# Charge and packing in a minibinder for a Tomitella nuclear transport factor 2 family protein

A surface that mixes charged and nonpolar groups is difficult to bind, because covering its hydrophobic patches also strips water from the charges beside them. The target, a nuclear transport factor 2 family protein from Tomitella, posed this problem at a site where arginines and lysines lay among prolines, histidines and a tryptophan. All structures and binding outcomes described here came from computation, not from measurement.

Target sequence: MTALSVADRLDLADLVDRYAALVDDRDHDALGALFTPDAVLRQPRPPKQMDPVDEVVGRAAIAGNFARLDGLRATQHAVVGKVFTAGSDGAASGRIACIAHHVSVSDDRSVDHAWHLTYEDVYRRTDGVWQIAARTLRLGWIEKRTVGAVRAP

Starting minibinder sequence: MTEYQRRLAELLRRVEEEIAEIKRLKEEAKDSEEGLERVLEYARRKFKEFSKDFSEADAMGPLDDSEIEAFMGLMDLSKLIREVENAIKKLQ

Folding the sequences together gives this model.
Amino acid sequence: MTALSVADRLDLADLVDRYAALVDDRDHDALGALFTPDAVLRQPRPPKQMDPVDEVVGRAAIAGNFARLDGLRATQHAVVGKVFTAGSDGAASGRIACIAHHVSVSDDRSVDHAWHLTYEDVYRRTDGVWQIAARTLRLGWIEKRTVGAVRAP
Amino acid sequence: MTEYQRRLAELLRRVEEEIAEIKRLKEEAKDSEEGLERVLEYARRKFKEFSKDFSEADAMGPLDDSEIEAFMGLMDLSKLIREVENAIKKLQ
């Protein structure tokens, strides 16, 4: 295994942060481009399936999967920790702590469903570019809170 | 069962019914761009209606499994709408 360079660690950190930004921007095509063509996303279906048993295969399907968030007033995928580990030949893995906020708005009040997640990531470097080859969402818990002012769409 | 739990359970039932209906209408439309556009308009109208009902019920009480289930149902409907949009794009 080759150790990750400082440049590789910075590029991987940027990749993880760009995922969060693009998900929150609803830029599904740009989000899909962060994944390898054959990438796999594994996600929970709470409350009955807290384990990441739902598998989405391929860049196009992964981009389409994120349309599930289109109806929310706002999301914020807060990246709160990143640990990268070197793999073999142009490969790396990551353990990424994320709090995914999902805001819905009514006439009376606004509510945030916050999903506390750990991403188990596999990354692959191709032609100098790091991409996500697999992302597994391990859901720890969900919390709800009433929130105040929410910026208009 | 509380009032808000009852409202969320009923909302989920309606969302699941409409997802099934929208899938059926999509298959009926097949490769008709005009037909798929009518399905899209219908689905978007239903999503707006259900999103309003969800937000109002969701604001009424503490987190419950029925709330999470309803939330996931709305996410399913959002995804289905994108699938109809993509089907239209393929015909253009």

The 92-residue binder met this site through its second and third helices and the loop between them. Its Leu63, Ile68, Phe71 and Met72 supplied nonpolar packing, while Asp58, Glu67, Glu69 and Asp76 paired with basic target side chains. Each variant was made from the best design so far and compared with it. Mutations always refer to the binder.

## 1. Phe47His/Met60Leu

Phe47His/Met60Leu, both in the second helix, gave a better predicted binder and was carried forward. His47 lay against target Gly71 just as phenylalanine had, and neither methionine nor leucine at position 60 touched the target consistently. Elsewhere, binder Phe54 came to rest on target His113, while binder Arg82 lost its salt bridge to target Asp70. These shifts did not clearly explain the gain, and neither mutation could be credited separately.

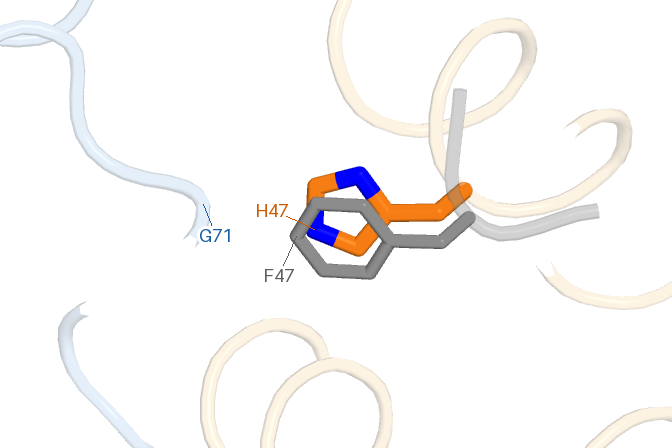
Phe47His beside target Gly71, with the old side chain in gray, the new one in orange and the target in blue. These views use one predicted model apiece and draw its polar contacts as dashes; the text goes by what most predictions agree on, which may be fewer bonds.

## 2. Phe71His

Phe71His left predicted binding about the same and was not retained. From the third helix, phenylalanine had packed against target Leu72, His102 and His113. Histidine kept the two target histidines and hydrogen-bonded to His113, but gave up Leu72 and a further contact with target Trp115; binder Phe54 also left His113. The new polar interaction may have compensated for the reduced nonpolar surface.

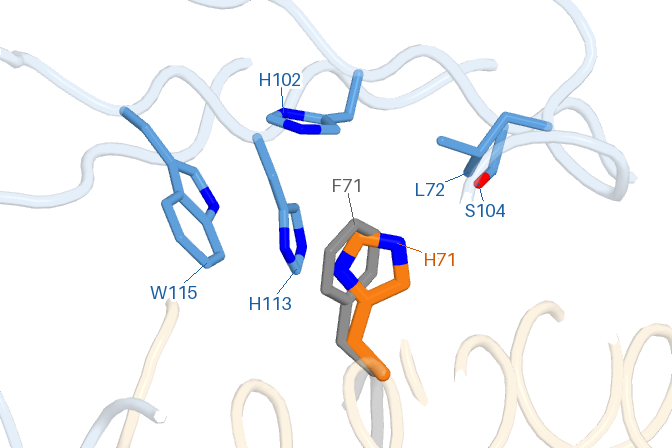
Phe71His among target Leu72, His102, His113 and Trp115.

## 3. Glu67Tyr

With Glu67Tyr, the design became a poorer predicted binder. This third-helix glutamate had formed a hydrogen bond with target His113 and a salt bridge with target Lys144. Tyrosine touched both residues but made neither bond, and binder His47, Phe54 and Phe71 each lost packing, although the bridge from binder Arg82 to target Asp70 returned. A bulky neutral ring apparently could not substitute for the carboxylate.

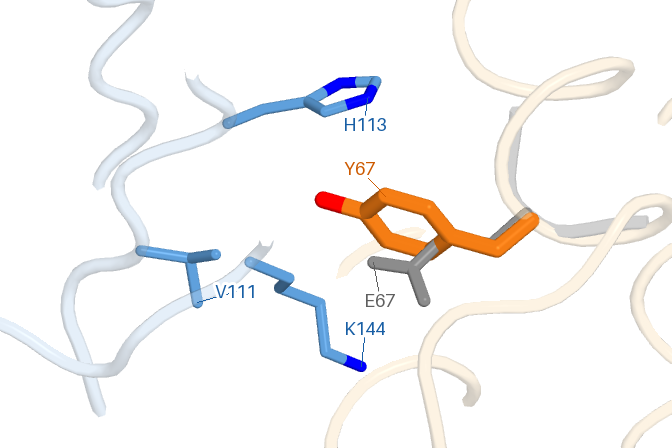
Glu67Tyr with target Val111, His113 and Lys144.

## 4. Met75Asp/Arg82Glu

Met75Asp/Arg82Glu produced a far poorer predicted binder. In the third helix, Met75 had rested on target Arg68 and Arg82 on target Ala67. The variant could not be placed reliably on the target, so its contacts were unknown. Burying an aspartate may have been costly, or glutamate may have been repelled by target Asp70, but the two effects could not be separated.

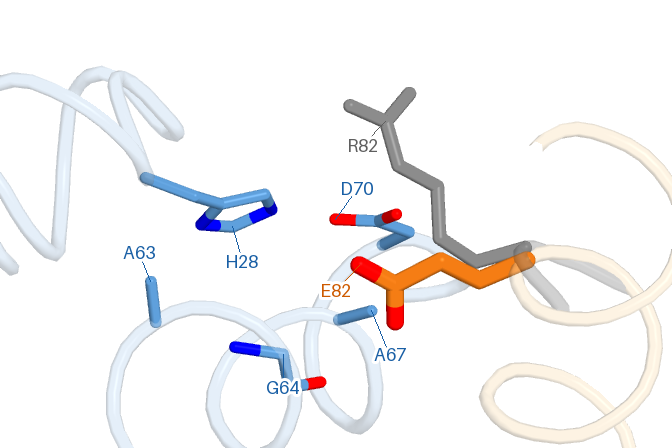
Arg82Glu, superimposed on the earlier design's pose, near target His28, Ala67 and Asp70.

## 5. Asp58Glu

Asp58Glu yielded a better predicted binder, which became the best design so far. In the second helix, aspartate had packed against target Val111 and held target Lys144 through a salt bridge and a backbone hydrogen bond. Glutamate preserved these and added a salt bridge to target Arg109, probably because its extra methylene extended the reach of the charge. Binder Arg82 also regained target Asp70, while binder His47 and Phe71 parted from target Gly71 and Trp115, respectively.

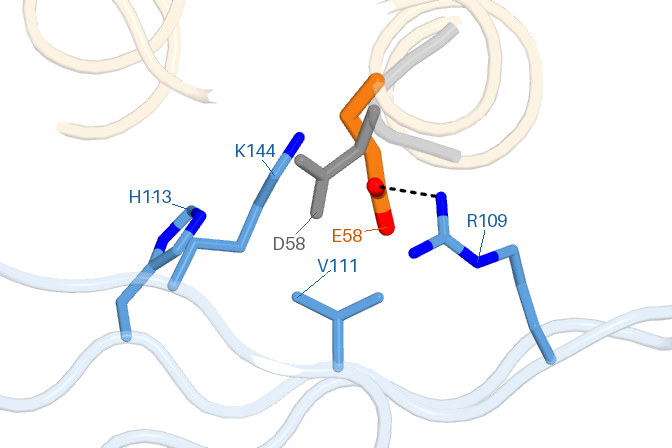
Asp58Glu with target Arg109, Val111, His113 and Lys144.

## 6. Glu58Ile

The Glu58Ile variant was a poorer predicted binder, so glutamate stayed. Isoleucine maintained the packing on target Val111 and the backbone hydrogen bond to Lys144, but could not form salt bridges with Arg109 or Lys144. Added packing by binder Ser55 and Phe71 did not make up the difference, which suggested that charge mattered more than hydrophobicity at position 58.

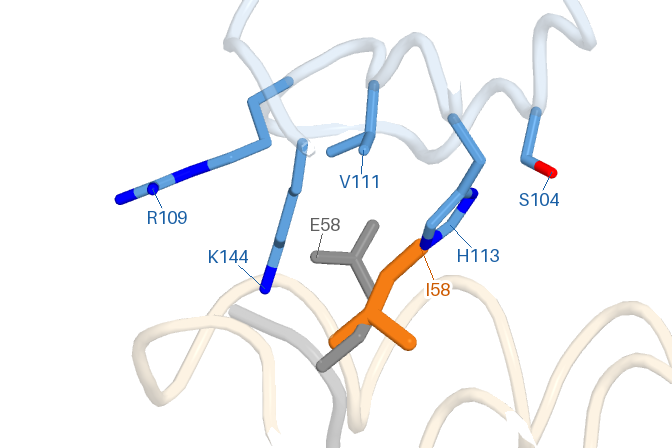
Glu58Ile facing target Arg109, Val111, His113 and Lys144.

## 7. Met72Leu

Met72Leu made little difference to predicted binding and was set aside. Methionine had reached from the third helix to target Pro46 and Trp115. Leucine covered both and also touched target Arg45, while binder Phe71 recovered its contact with Trp115. The patch seemed to accept a branched hydrophobic side chain as readily as a flexible one.

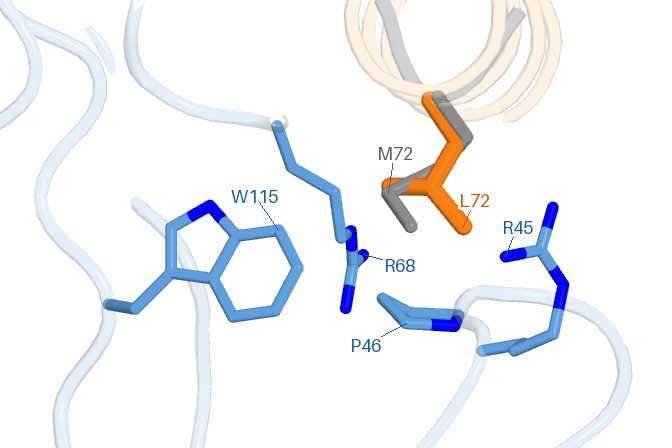
Met72Leu beside target Arg45, Pro46, Arg68 and Trp115.

## 8. Ile68Val/Glu69Arg

Ile68Val/Glu69Arg, in the third helix, gave a comparable predicted binder and was not adopted. Valine reproduced the contacts of isoleucine with target Pro46, Pro47 and Ile142. Arginine stayed against target Pro47 but forfeited the salt bridge that glutamate had made to target Lys48, and binder Phe71 again met target Trp115. That bridge may have contributed little, as is common for ion pairs exposed to water.

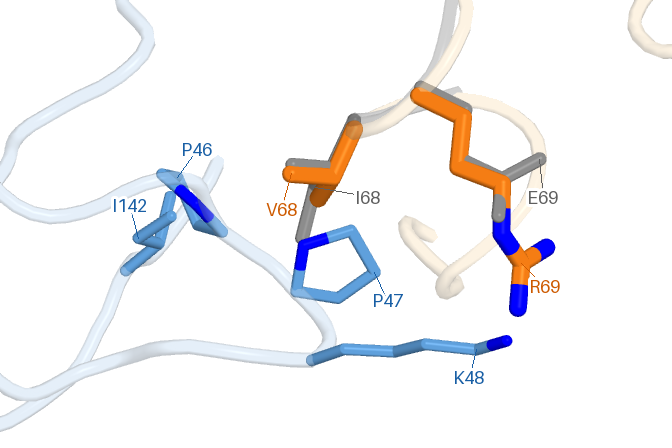
Ile68Val/Glu69Arg with target Pro46, Pro47, Lys48 and Ile142.

## 9. Ala59Trp

After Ala59Trp, predicted binding was essentially unchanged, and alanine was kept. Near the end of the second helix, alanine had touched target Arg109. Tryptophan extended over target Val111 and Thr146 as well, and binder Ser55 settled against target Ser106. The larger contact surface brought no evident benefit.

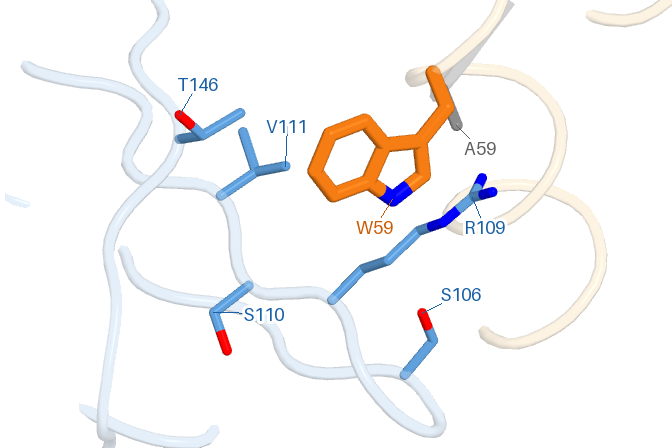
Ala59Trp near target Ser106, Arg109, Val111 and Thr146.

## 10. Pro62Gly/Glu67Lys

Pro62Gly/Glu67Lys resulted in a much poorer predicted binder. In the loop, glycine made a backbone hydrogen bond to target Lys144, which proline had only grazed. Lys67, however, lost the glutamate's bonds to target His113 and Lys144 and placed a positive charge beside the latter. Binder Phe54, Glu58 and Ala59 also lost contacts. Charge repulsion was a plausible cause, although a more flexible loop could have added to the penalty.

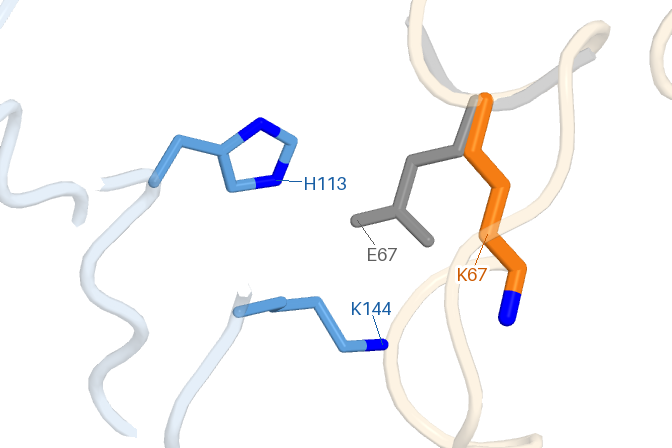
Glu67Lys next to target His113 and Lys144.

## 11. Arg82Lys

Arg82Lys was neither a better nor a poorer predicted binder, and arginine remained. Lysine preserved the packing against target Ala67 but not the salt bridge to target Asp70. That bridge had come and gone in earlier variants without tracking their outcomes, so it was probably a minor part of the interface.

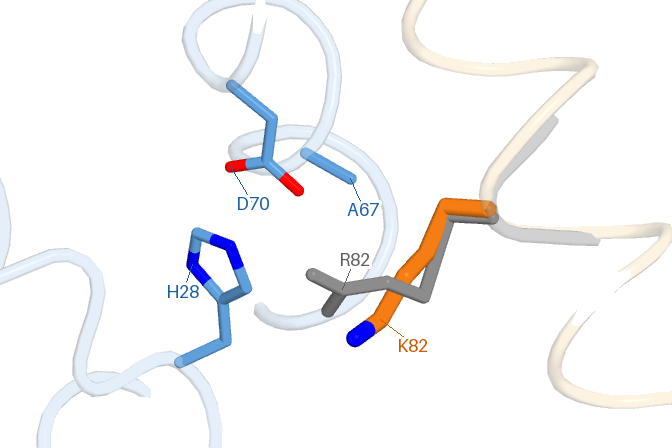
Arg82Lys with target His28, Ala67 and Asp70.

## 12. Glu58Tyr/Leu63Phe

Combining Glu58Tyr/Leu63Phe led to a poorer predicted binder. Tyrosine kept the backbone hydrogen bond to target Lys144 but exchanged Val111 for His113 and lost the salt bridges to Arg109 and Lys144. In the loop, phenylalanine retained leucine's packing on target Ile142, Glu143 and Lys144 and added His113. Among other shifts, binder Gly61 lost its backbone bond to Lys144. Removal of the charge could account for the result, as with Glu58Ile, but the effect of phenylalanine was not isolated.

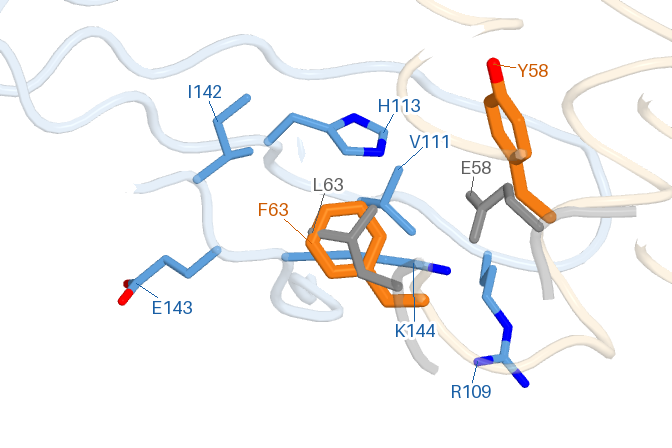
Glu58Tyr/Leu63Phe among target Arg109, His113, Ile142, Glu143 and Lys144.

## 13. Leu63Val/Phe71Leu

Leu63Val/Phe71Leu shrank two nonpolar side chains and made a poorer predicted binder. Valine still touched target Lys144 but no longer Ile142 or Glu143, and leucine kept target His113 while losing Leu72 and His102. Neighbouring contacts rearranged, with binder Ala59 replacing Glu58 in backbone bonding to target Lys144. Thinner packing over the target's strands was the likely cause, though either mutation might have dominated.

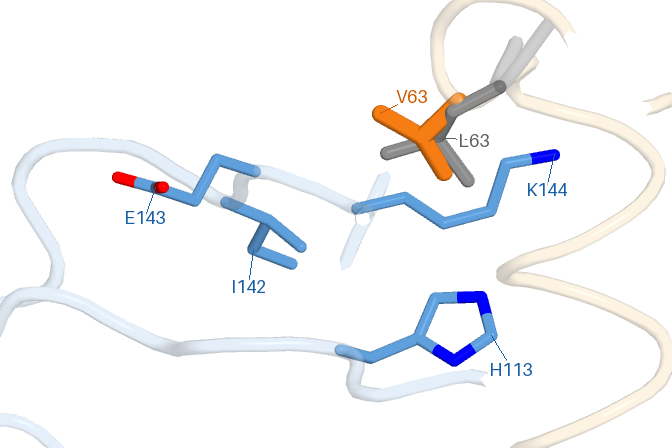
Leu63Val beside target His113, Ile142, Glu143 and Lys144.

## 14. Ala59Gln

Ala59Gln had no appreciable effect on predicted binding and was not carried forward. Glutamine leaned on target Arg109 as alanine had, and its amide found no steady hydrogen-bond partner. Together with the tryptophan variant, this pointed to a position tolerant of both size and polarity.

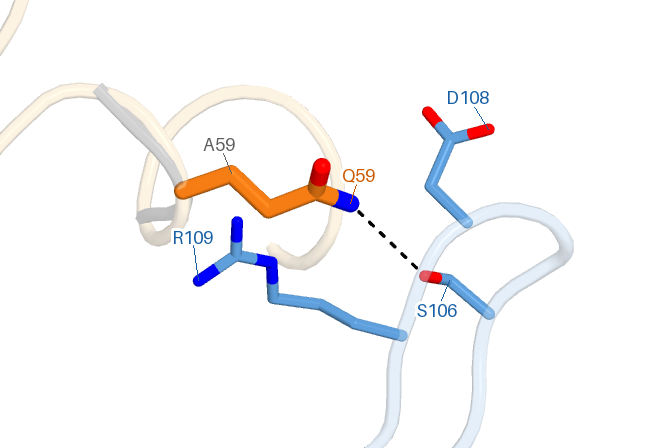
Ala59Gln near target Ser106, Asp108 and Arg109.

## 15. Ala59Lys/Met72Trp

With Ala59Lys/Met72Trp, predicted binding stayed level, and neither mutation was kept. Lysine retained the contact with target Arg109 and added a salt bridge to target Asp108. Tryptophan covered target Pro46 and Trp115, like methionine, and spread onto Arg45 and Arg68. The costs of desolvating and ordering the larger side chains may have cancelled the value of these additions.

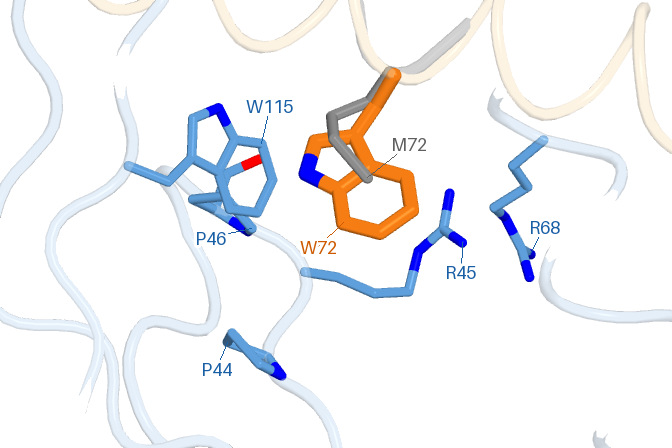
Met72Trp among target Arg45, Pro46, Arg68 and Trp115.

## 16. Ile68Val

On its own, Ile68Val gave a roughly equivalent predicted binder, so isoleucine stayed. Despite being one carbon smaller, valine still met target Pro46, Pro47 and Ile142, while binder His47 and Phe71 regained target Gly71 and Trp115, respectively. Either β-branched side chain appeared sufficient here, in agreement with variant 8.

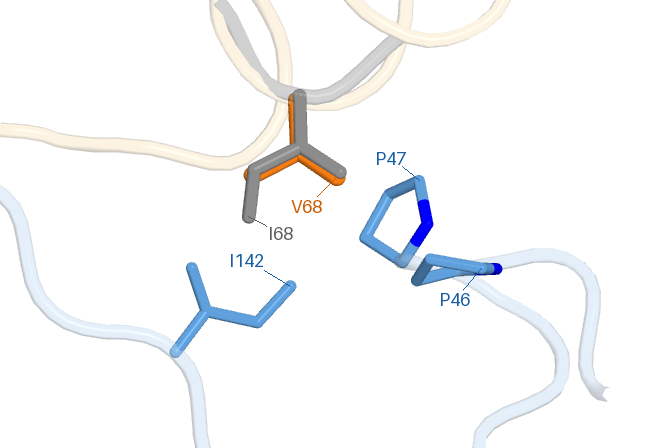
Ile68Val with target Pro46, Pro47 and Ile142.

## 17. Tyr4Lys

Tyr4Lys, in the first helix, produced a better predicted binder and became the best design so far. Tyrosine had only brushed target Lys144, and lysine brought a like charge near that residue without forming any favorable contact. Such proximity would ordinarily be repulsive, so the contacts did not explain the improvement.

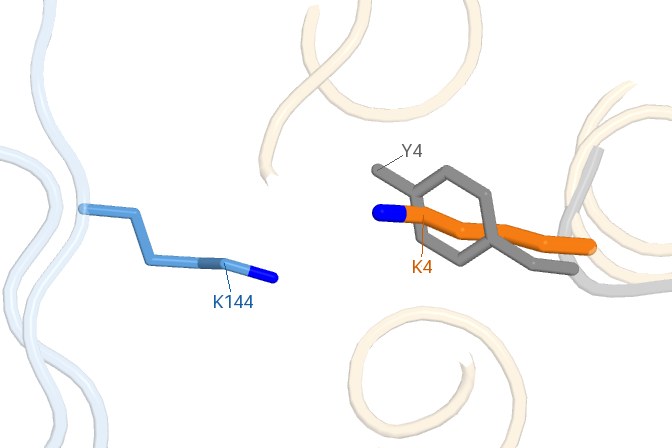
Tyr4Lys and target Lys144.

## 18. Glu67Gln/Ile68Val

Glu67Gln/Ile68Val was a poorer predicted binder and was discarded. Valine preserved the packing on target Pro46, Pro47 and Ile142, but glutamine lost the bonds to target His113 and Lys144 and scarcely reached either. Binder Glu58 and Gly61 found new hydrogen bonds, while Phe54 and Ser55 lost contacts. Because Ile68Val alone had been neutral on a nearly identical design, the loss of the carboxylate was the more probable cause.

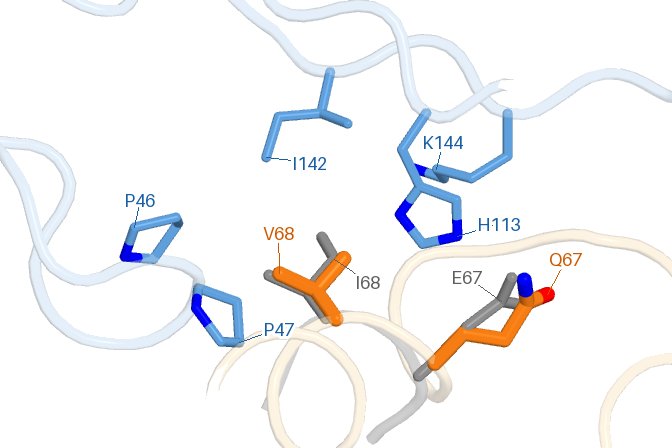
Glu67Gln/Ile68Val with target Pro46, Pro47, His113, Ile142 and Lys144.

## The resulting design and the preferences of the site

The best design overall was variant 17, which carried Tyr4Lys/Phe47His/Asp58Glu/Met60Leu and was a far better predicted binder than the starting design. Its interface was modelled with confidence.

Final sequence: MTEKQRRLAELLRRVEEEIAEIKRLKEEAKDSEEGLERVLEYARRKHKEFSKDFSEAEALGPLDDSEIEAFMGLMDLSKLIREVENAIKKLQ

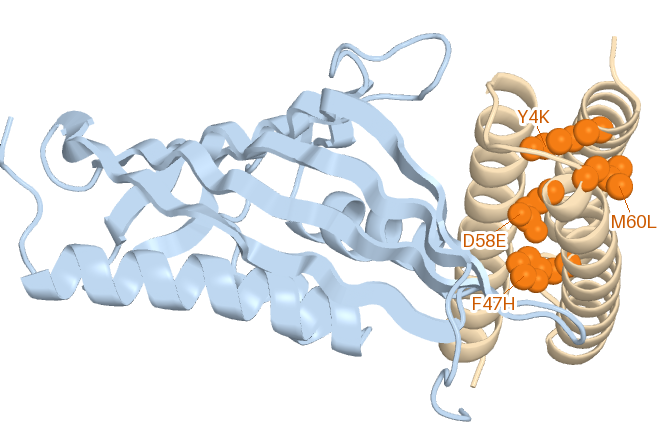
The final complex, with the target in pale blue, the binder in pale orange and the side chains that differ from the start as orange spheres.

Most clearly, the predictions favored glutamate at binder positions 58 and 67, both paired with target Lys144. Glu58 also reached target Arg109, and Glu67 hydrogen-bonded to target His113. Around them, the favored designs kept nonpolar packing: Leu63 along target Ile142 to Lys144, isoleucine or valine at 68 against target Pro46 and Pro47, a phenylalanine or histidine ring at 71 against target His102 and His113, and a hydrophobic residue at 72 against target Pro46 and Trp115. Binder Lys4 and the His47/Leu60 pair were also favored, without a clear structural reason.

Binder positions 59, 69 and 72 tolerated the substitutions tried, as 82 tolerated lysine, and extra contacts at 59 and 72 brought no predicted gain. The changes to avoid were neutralizing or reversing the charge at 67, neutralizing it at 58, shrinking 63 and 71 together, and placing acids at both 75 and 82.